# Editing an antibody against a HicB-like antitoxin

The starting design is an antibody Fv modelled against a HicB-like antitoxin domain-containing protein from Cuspidothrix issatschenkoi.

Target: MWDIISFFISKLTKLIKPSLEYYLNLQYLVTLYPDAEEGGYVAEIKDLPGCFTQGETLEEIMKNINEARELWIETAYEAGDNIPLPSEKDIINDPLAEFIGGV

Starting design: VH: QVQLQQSGAELVKPGASVKISCKASGVDLKYVSTNWVKQRPGKGLEWIGQIFPVLDMKNYNGKFKGKATLTADKSSSTAYMQLSSLSSEDSAVYFCARAAGVFGDGSFDYWGQGTSVTVSS VL: DIQMTQTTSSLSASLGDRVTISCRASQDVGDYLNWYQQKPDGTVKLLIYYTTKLQSGVPSRFSGSGSGTDYSLTISNLEQEDIATYFCQQDYMLRSTFGGGTKLEIK

Modelled complex:
């Protein structure tokens, strides 16, 4: 009985808000910083607060930040937390950034 | 309901190693960052490092590189910190702590009870 | 390496007072700034995260403010249970540091 009610509530919730796949397909800007202490880089997605990772090479860090992005979004979605949409270009003026790219 | 249970107090000699455990219940440690913090008697808190198993990520405070080694056993939901080449400066209480929820707050919302390590000759 | 400074190491106040504890970062920490309470028995509890957000179960008399390099914790209507040491912590770019702490005592 309660499982049936839970099933219907779940279906209604999916109709009211965007799907997880919608958010996972959004493209967010990534800011890279050199890591003087470890070598390599730290990556940040400024639109997703706390979404940081690290890597030795560009290939490694882009893979790592994409995994961090997916985990961030999945965790927030399952918790019902707000998922910020990608912003436009405001991090181009970050004086600490080495370069900015998209994921 | 989330609890972090640390292993008991340690009395060790200089030059030895110690391994402190931090067992999580009410949460799957695989999906959270576990952080370690040192507090010497009468002193403040000092971050040692973190381990985040699902992202295969470890970061250390440079001061503790070569001193601390962080590992985790995902199947038992237990994180470990090994301290090597112990000296009197390593005598402290060591905490494990969980980083809260989604990455967006790397704050530590649950703390273990602390493990006292005493290095004496 | 981001240093966090709490210039006031100890502070005395009366019950019912409003108390403000300051924390300064050596560089901009992007609002990645948290506050903790450590009771005399050694237990540590999160109060405020991401500069202004109140942790679940923490009384609303606690509040956080600030930006850039300057941050504050305010306790309004001070109560006996607020006897503790208060730490700020930055968690910007994967490596965390704590301030030196401010010990609060009730007169």
């Amino acid at each position: 009985m309660w499982d049936i009610i839970s099933f219907f509530i779940s279906k209604l919730t999916k109709l009211i808000k965007p799907s997880l796949e919608y958010y996972l397909n959004l493209q967010y800007l990534v800011t890279l910083y050199p890591d003087a202490e470890e070598g390599g880089y730290v990556a940040e997605i400024k639109d997703l607060p706390g979404c940081f990772t690290q890597g030795e090479t560009l290939e490694e860090i882009m893979k790592n930040i994409n995994e961090a992005r997916e985990l961030w979004i999945e965790t927030a979605y399952e918790a019902g937390d707000n998922i910020p949409l990608p912003s436009e270009k405001d991090i181009i003026n970050d004086p600490l950034a080495e370069f900015i790219g998209g994921v | 309901q989330v609890q972090l249970q640390q292993s008991g107090a340690e009395l060790v000699k200089p030059g030895a190693s110690v391994k402190i455990s931090c067992k999580a219940s009410g949460v799957d440690l695989k999906y959270v960052s576990t952080n370690w913090v040192k507090q010497r008697p009468g002193k403040g808190l000092e971050w040692i490092g973190q381990i985040f198993p699902v992202l295969d990520m470890k970061n250390y405070n440079g001061k503790f590189k070569g001193k601390a080694t962080l590992t985790a056993d995902k199947s038992s939901s237990t994180a470990y910190m090994q301290l090597s080449s112990l000296s009197s400066e390593d005598s402290a209480v060591y905490f494990c702590a969980r980083a809260a929820g989604v990455f967006g707050d790397g704050s530590f919302d649950y703390w273990g009870q602390g493990t006292s390590v005493t290095v004496s000759s | 390496d981001i240093q966090m400074t709490q210039t006031t190491s100890s502070l005395s106040a009366s019950l019912g007072d409003r108390v403000t504890i300051s924390c300064r970062a050596s560089q901009d920490v992007g609002d990645y700034l948290n506050w903790y309470q450590q009771k005399p028995d050694g237990t540590v509890k999160l109060l405020i995260y991401y500069t202004t957000k109140l942790q679940s179960g923490v009384p609303s008399r606690f509040s956080g403010s600030g930006s850039g390099t300057d941050y504050s914790l305010t306790i309004s209507n001070l109560e006996q249970e607020d006897i503790a040491t208060y730490f700020c912590q930055q968690d910007y770019m994967l490596r965390s540091t704590f301030g030196g702490g401010t010990k609060l005592e009730i007169k």

Numbering is sequential along each chain and follows no antibody scheme. Light-chain Tyr32, Tyr92, Met93 and Leu94 surround target Phe52, a strand residue, while light-chain Arg95 forms a salt bridge with target Asp35. Heavy-chain Phe52, Leu55, Val102 and Phe103 lie along the target helix bearing Leu71 and Trp72. All structures and changes in binding here come from computation, not measurement.

## 1. Heavy-chain V54I + M57Y, light-chain L94T

This variant ranks far worse than the start. Heavy-chain Met57 lay against target Thr53, and light-chain Leu94 spanned target Phe52 to Gln54. Tyrosine may crowd that strand while threonine covers less of it, but the model cannot place the variant reliably.

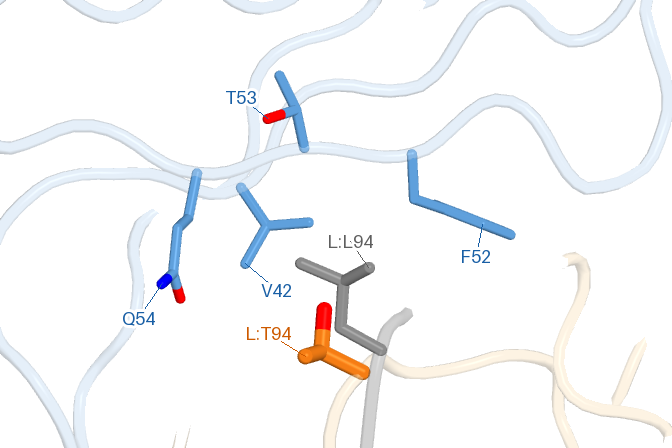
Light-chain L94T overlaid on the earlier pose near target Phe52, Thr53 and Gln54, with the old side chain gray, the new orange and target residues blue. Only one of the repeated predictions is pictured each time, with dashes for its possible hydrogen bonds; the text follows the consensus of the predictions, so the two can differ.

## 2. Heavy-chain V54L, light-chain Y32I + Y92F

Predicted binding is much worse than for the start. Both light-chain tyrosines touched target Phe52, and Tyr32 hydrogen-bonded to the backbone of target Gly50. An isoleucine side chain cannot make that bond, a plausible cost, although the new contacts are uncertain.

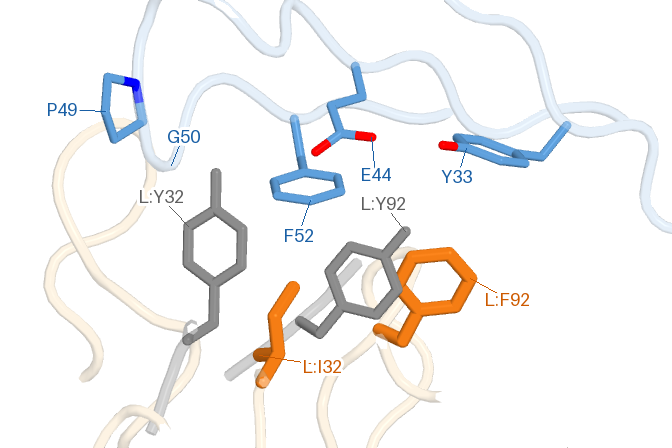
Light-chain Y32I + Y92F beside target Tyr33, Gly50 and Phe52.

## 3. Light-chain Y50D + L94E

By the model, this pair is far less likely to bind than the start. No dependable pose emerges, but glutamate puts a charge where light-chain Leu94 covered target Phe52, and burying charge is usually costly. Light-chain Tyr50 had only grazed target Pro49.

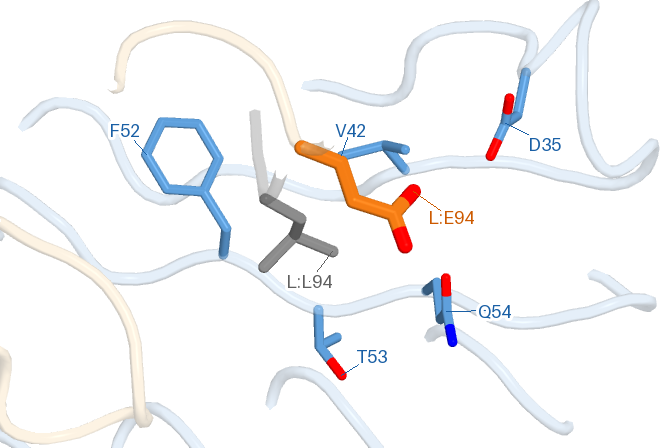
Light-chain L94E overlaid on the earlier pose near target Asp35, Phe52 and Gln54.

## 4. Light-chain Y32F + Y50S + Y92L

The variant ranks far below the start. Light-chain position 32 keeps its ring but loses the hydroxyl suited to bonding with target Gly50, while position 92 loses its ring beside target Phe52. Either could matter, and the pose is too uncertain to decide.

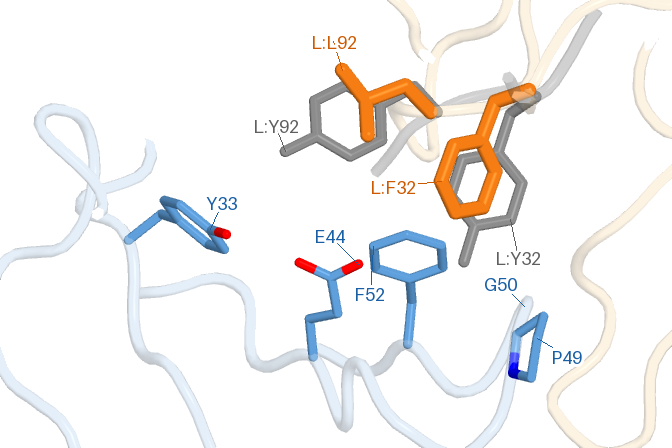
Light-chain Y32F + Y92L overlaid on the earlier pose near target Gly50 and Phe52.

## 5. Heavy-chain F103I, light-chain Q27V + M93D

This variant is predicted to bind far worse than the start. Light-chain Met93 sat among target Tyr33, Val42 and Phe52, a hydrophobic patch that probably suits aspartate poorly. The heavy-chain ring against target Trp72 also goes. The new arrangement is unresolved.

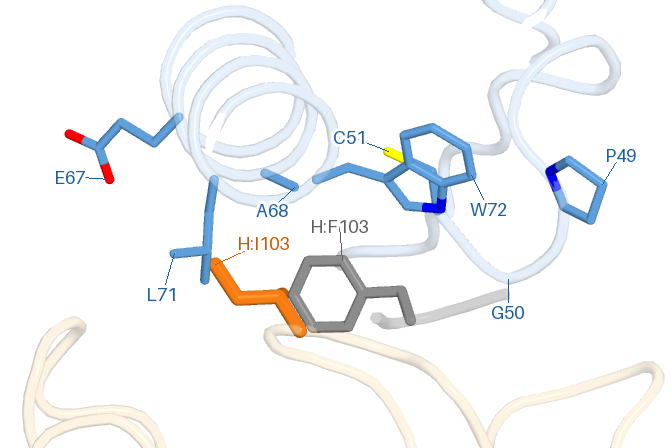
Heavy-chain F103I overlaid on the earlier pose near target Pro49, Leu71 and Trp72.

## 6. Heavy-chain L55F + F103G, light-chain Y92W

The ranking is about the same, so the start remains the running best. Light-chain Trp92 keeps target Phe52 and also reaches target Tyr33 and Leu96. Heavy-chain Gly103 meets target Trp72 through a backbone hydrogen bond, while heavy-chain Phe55 trades target Leu71 for Asn64. Heavy-chain Phe52, Met57 and Lys58 lose contacts, so gains and losses may cancel.

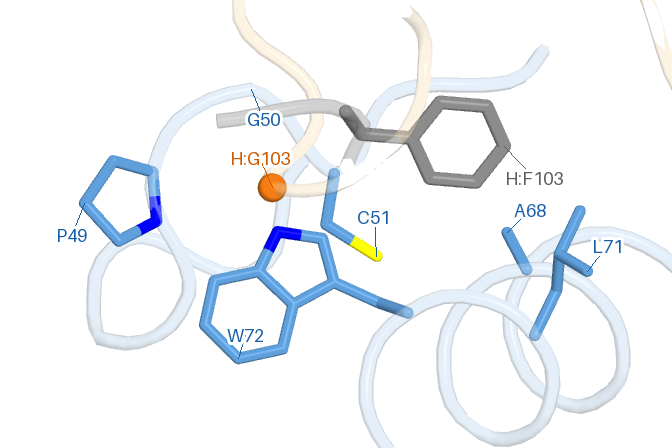
Heavy-chain F103G beside target Pro49, Leu71 and Trp72.

## 7. Light-chain Y92M + L94T

The model rates binding much less likely than for the start. Both original side chains touched target Phe52. Losing a ring and shortening a leucine may leave it poorly covered, though there is no trustworthy pose to confirm this.

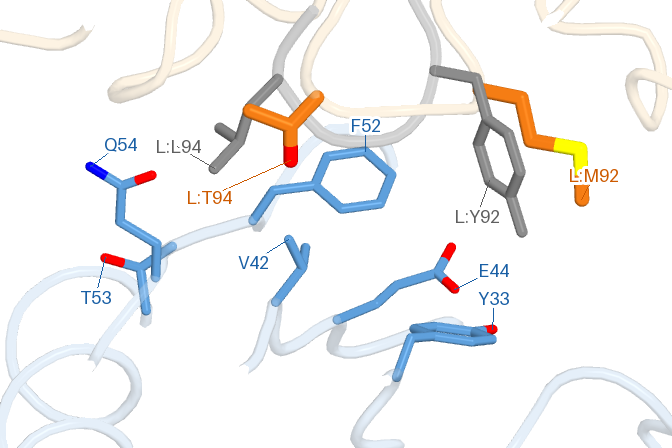
Light-chain Y92M + L94T overlaid on the earlier pose near target Phe52, Thr53 and Gln54.

## 8. Heavy-chain S33Y + M57Q + A100L

These edits rank far worse than the start. Heavy-chain Ser33 and Ala100 had no stable target contact, so enlarging them may disturb the antibody's own loops. Glutamine also puts a polar group where heavy-chain Met57 met target Thr53. The variant's placement remains unclear.

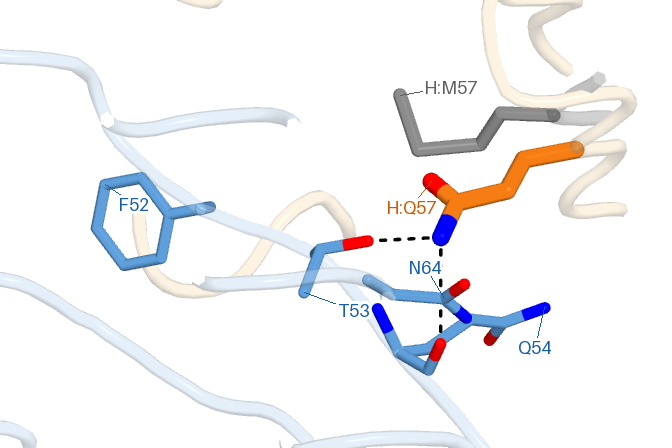
Heavy-chain M57Q beside target Thr53, Gln54 and Asn64.

## 9. Heavy-chain L55V, light-chain R95K

Predicted binding falls far below that of the start. Heavy-chain Leu55 rested on target Glu67, Ala68 and Leu71, and light-chain Arg95 paired with target Asp35. Both replacements keep the chemical class but shorten the reach, which may matter; the model settles on no clear pose.

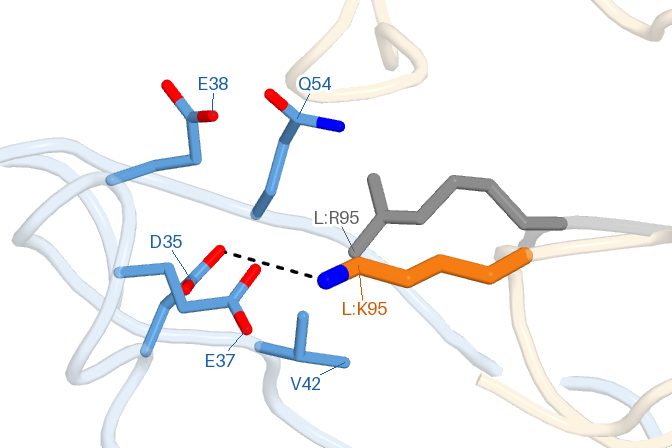
Light-chain R95K beside target Asp35, Glu37 and Glu38.

## 10. Heavy-chain F52M, light-chain Y32F

This pair ranks much worse than the start. It removes a heavy-chain ring from target Leu71 and the light-chain hydroxyl near target Gly50. Without a reliable structure, or either edit alone, their effects cannot be separated.

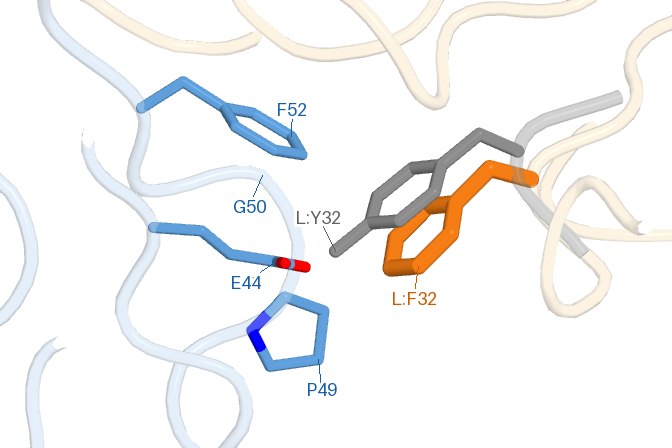
Light-chain Y32F overlaid on the earlier pose near target Pro49, Gly50 and Phe52.

## 11. Heavy-chain K30R, light-chain M93L

This variant is predicted to bind better and becomes the running best, carrying both edits forward. Light-chain Leu93 keeps methionine's contacts with target Tyr33, Val42 and Phe52 and adds Glu44. Light-chain Tyr92 gains hydrogen bonds to target Tyr33 and Glu44, although heavy-chain Asn59 loses its bond to target Gln54.

Heavy-chain position 30 makes no lasting contact before or after. A better fit of branched leucine is therefore the likelier explanation, but neither edit is tested alone.

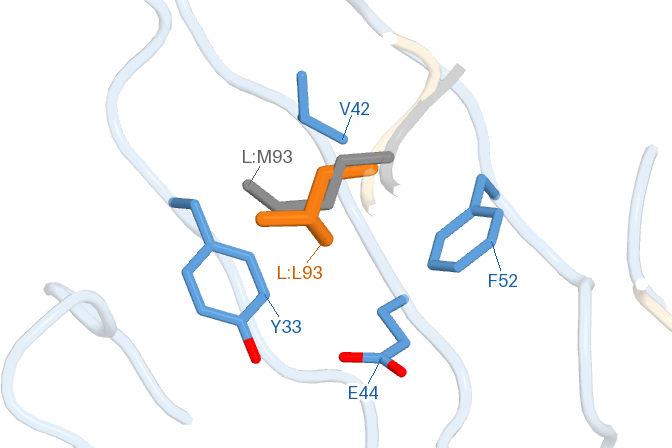
Light-chain M93L among target Tyr33, Val42, Glu44 and Phe52.

## 12. Heavy-chain V54I + N59T, light-chain Y92L

By the model, binding is far less likely than for the running best. A leucine side chain cannot supply light-chain Tyr92's hydrogen bonds to target Tyr33 and Glu44. That may be the main cost, since both heavy-chain residues only brushed the target, but the new pose is uncertain.

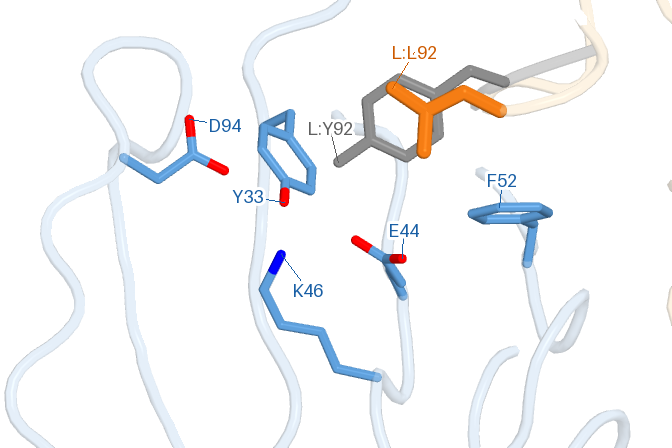
Light-chain Y92L overlaid on the earlier pose near target Tyr33, Glu44 and Phe52.

## 13. Heavy-chain Y31Q + F103W

The variant ranks about level with the running best and is not kept. Heavy-chain position 31 loses a faint contact with target Leu71. Heavy-chain Phe103 by now only skims target Pro49 and Asp81, and tryptophan only skims target Trp72. Exchanging such marginal contacts plausibly changes little.

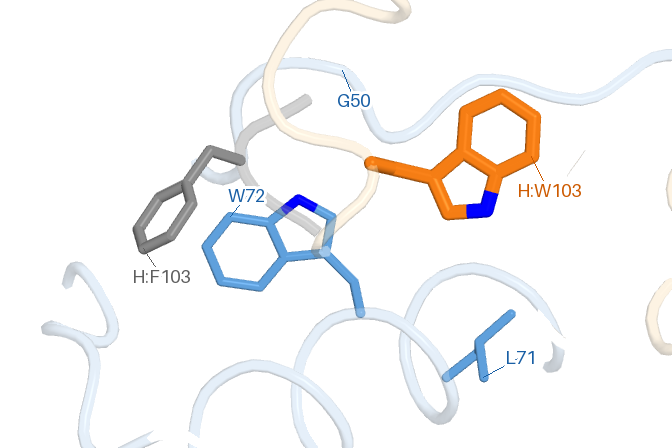
Heavy-chain F103W near target Gly50, Leu71 and Trp72, with the old binder overlaid on the new pose.

## 14. Heavy-chain G101Y + V102G + D105F

Predicted binding is far better, and all three edits enter the running best. Where glycine had no stable contact, heavy-chain Tyr101 lies against target Ala68, Leu71 and Trp72 and hydrogen-bonds to the backbone of target Phe52. Heavy-chain Gly102 gives up valine's hold on target Trp72, while heavy-chain Phe105 rests on target Gly50, which aspartate hardly reached.

Heavy-chain Phe103 and light-chain Tyr50 also settle against target Pro49. The new rings probably cover more nonpolar surface, with glycine perhaps giving the loop room, but the credit belongs to the set.

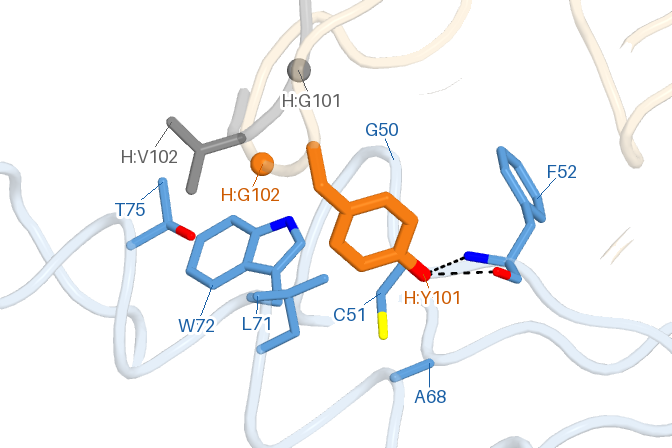
Heavy-chain G101Y + V102G beside target Phe52, Ala68, Leu71 and Trp72.

## 15. Heavy-chain Y31Q, light-chain D91G

This variant ranks better than the running best, and both edits are kept. Heavy-chain Gln31 now rests against target Leu71, which tyrosine only grazed. Light-chain position 91 stays marginal to target Phe52, and heavy-chain Tyr101 moves its hydrogen bond to the backbone of target Ala68.

Y31Q brought no evident gain in variant 13, so the remodelled loop or the removal of aspartate's charge may matter. The contacts do not settle which.

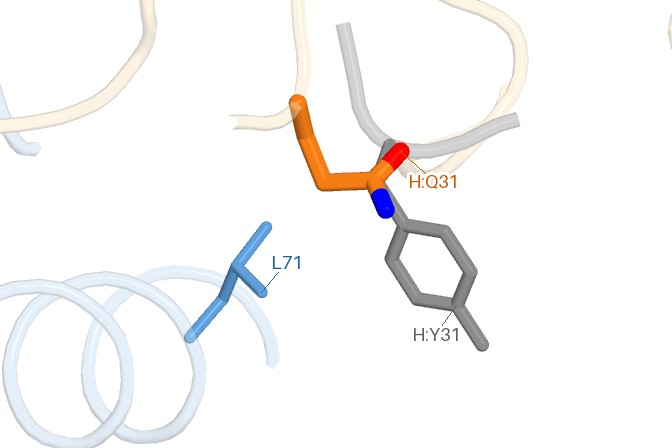
Heavy-chain Y31Q beside target Leu71.

## The final design and what the target wants

Variant 15 is the overall best and ranks far better than the start. It carries heavy-chain K30R + Y31Q + G101Y + V102G + D105F and light-chain D91G + M93L.

Final design: VH: QVQLQQSGAELVKPGASVKISCKASGVDLRQVSTNWVKQRPGKGLEWIGQIFPVLDMKNYNGKFKGKATLTADKSSSTAYMQLSSLSSEDSAVYFCARAAYGFGFGSFDYWGQGTSVTVSS VL: DIQMTQTTSSLSASLGDRVTISCRASQDVGDYLNWYQQKPDGTVKLLIYYTTKLQSGVPSRFSGSGSGTDYSLTISNLEQEDIATYFCQQGYLLRSTFGGGTKLEIK

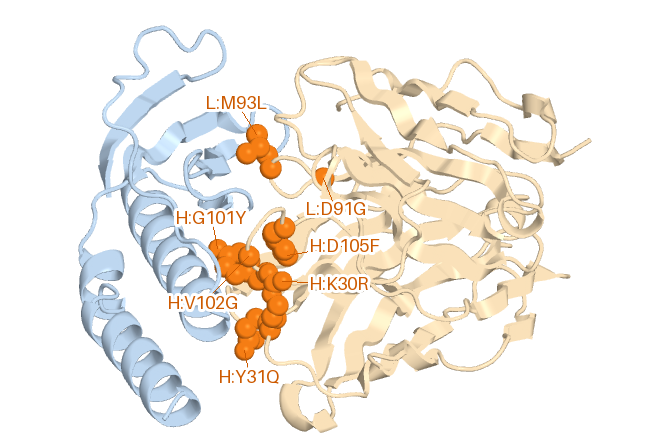
The final complex, with the target pale blue, the binder pale orange and side chains that differ from the start as orange spheres.

The predictions favor hydrophobic cover around target Phe52, edged with hydrogen bonds. On the light chain, that means leucines at 93 and 94, Tyr32 bonding to target Gly50, and a large aromatic at 92, where tyrosine bonds to target Tyr33 and Glu44.

Across target Leu71, Trp72 and the Pro49–Gly50 loop, they favor heavy-chain Tyr101, Gly102 and Phe105 together. Heavy-chain position 103 appears more tolerant. Hydrophobic heavy-chain Leu55 and Met57 are retained, as is light-chain Arg95, which finally pairs with target Asp35 and Glu37.

The predictions disfavor variants with acidic or small polar residues at light-chain 93 or 94, no hydroxyl at light-chain 32, or no ring at light-chain 92. Because every variant combines edits, each preference for a single position remains an inference.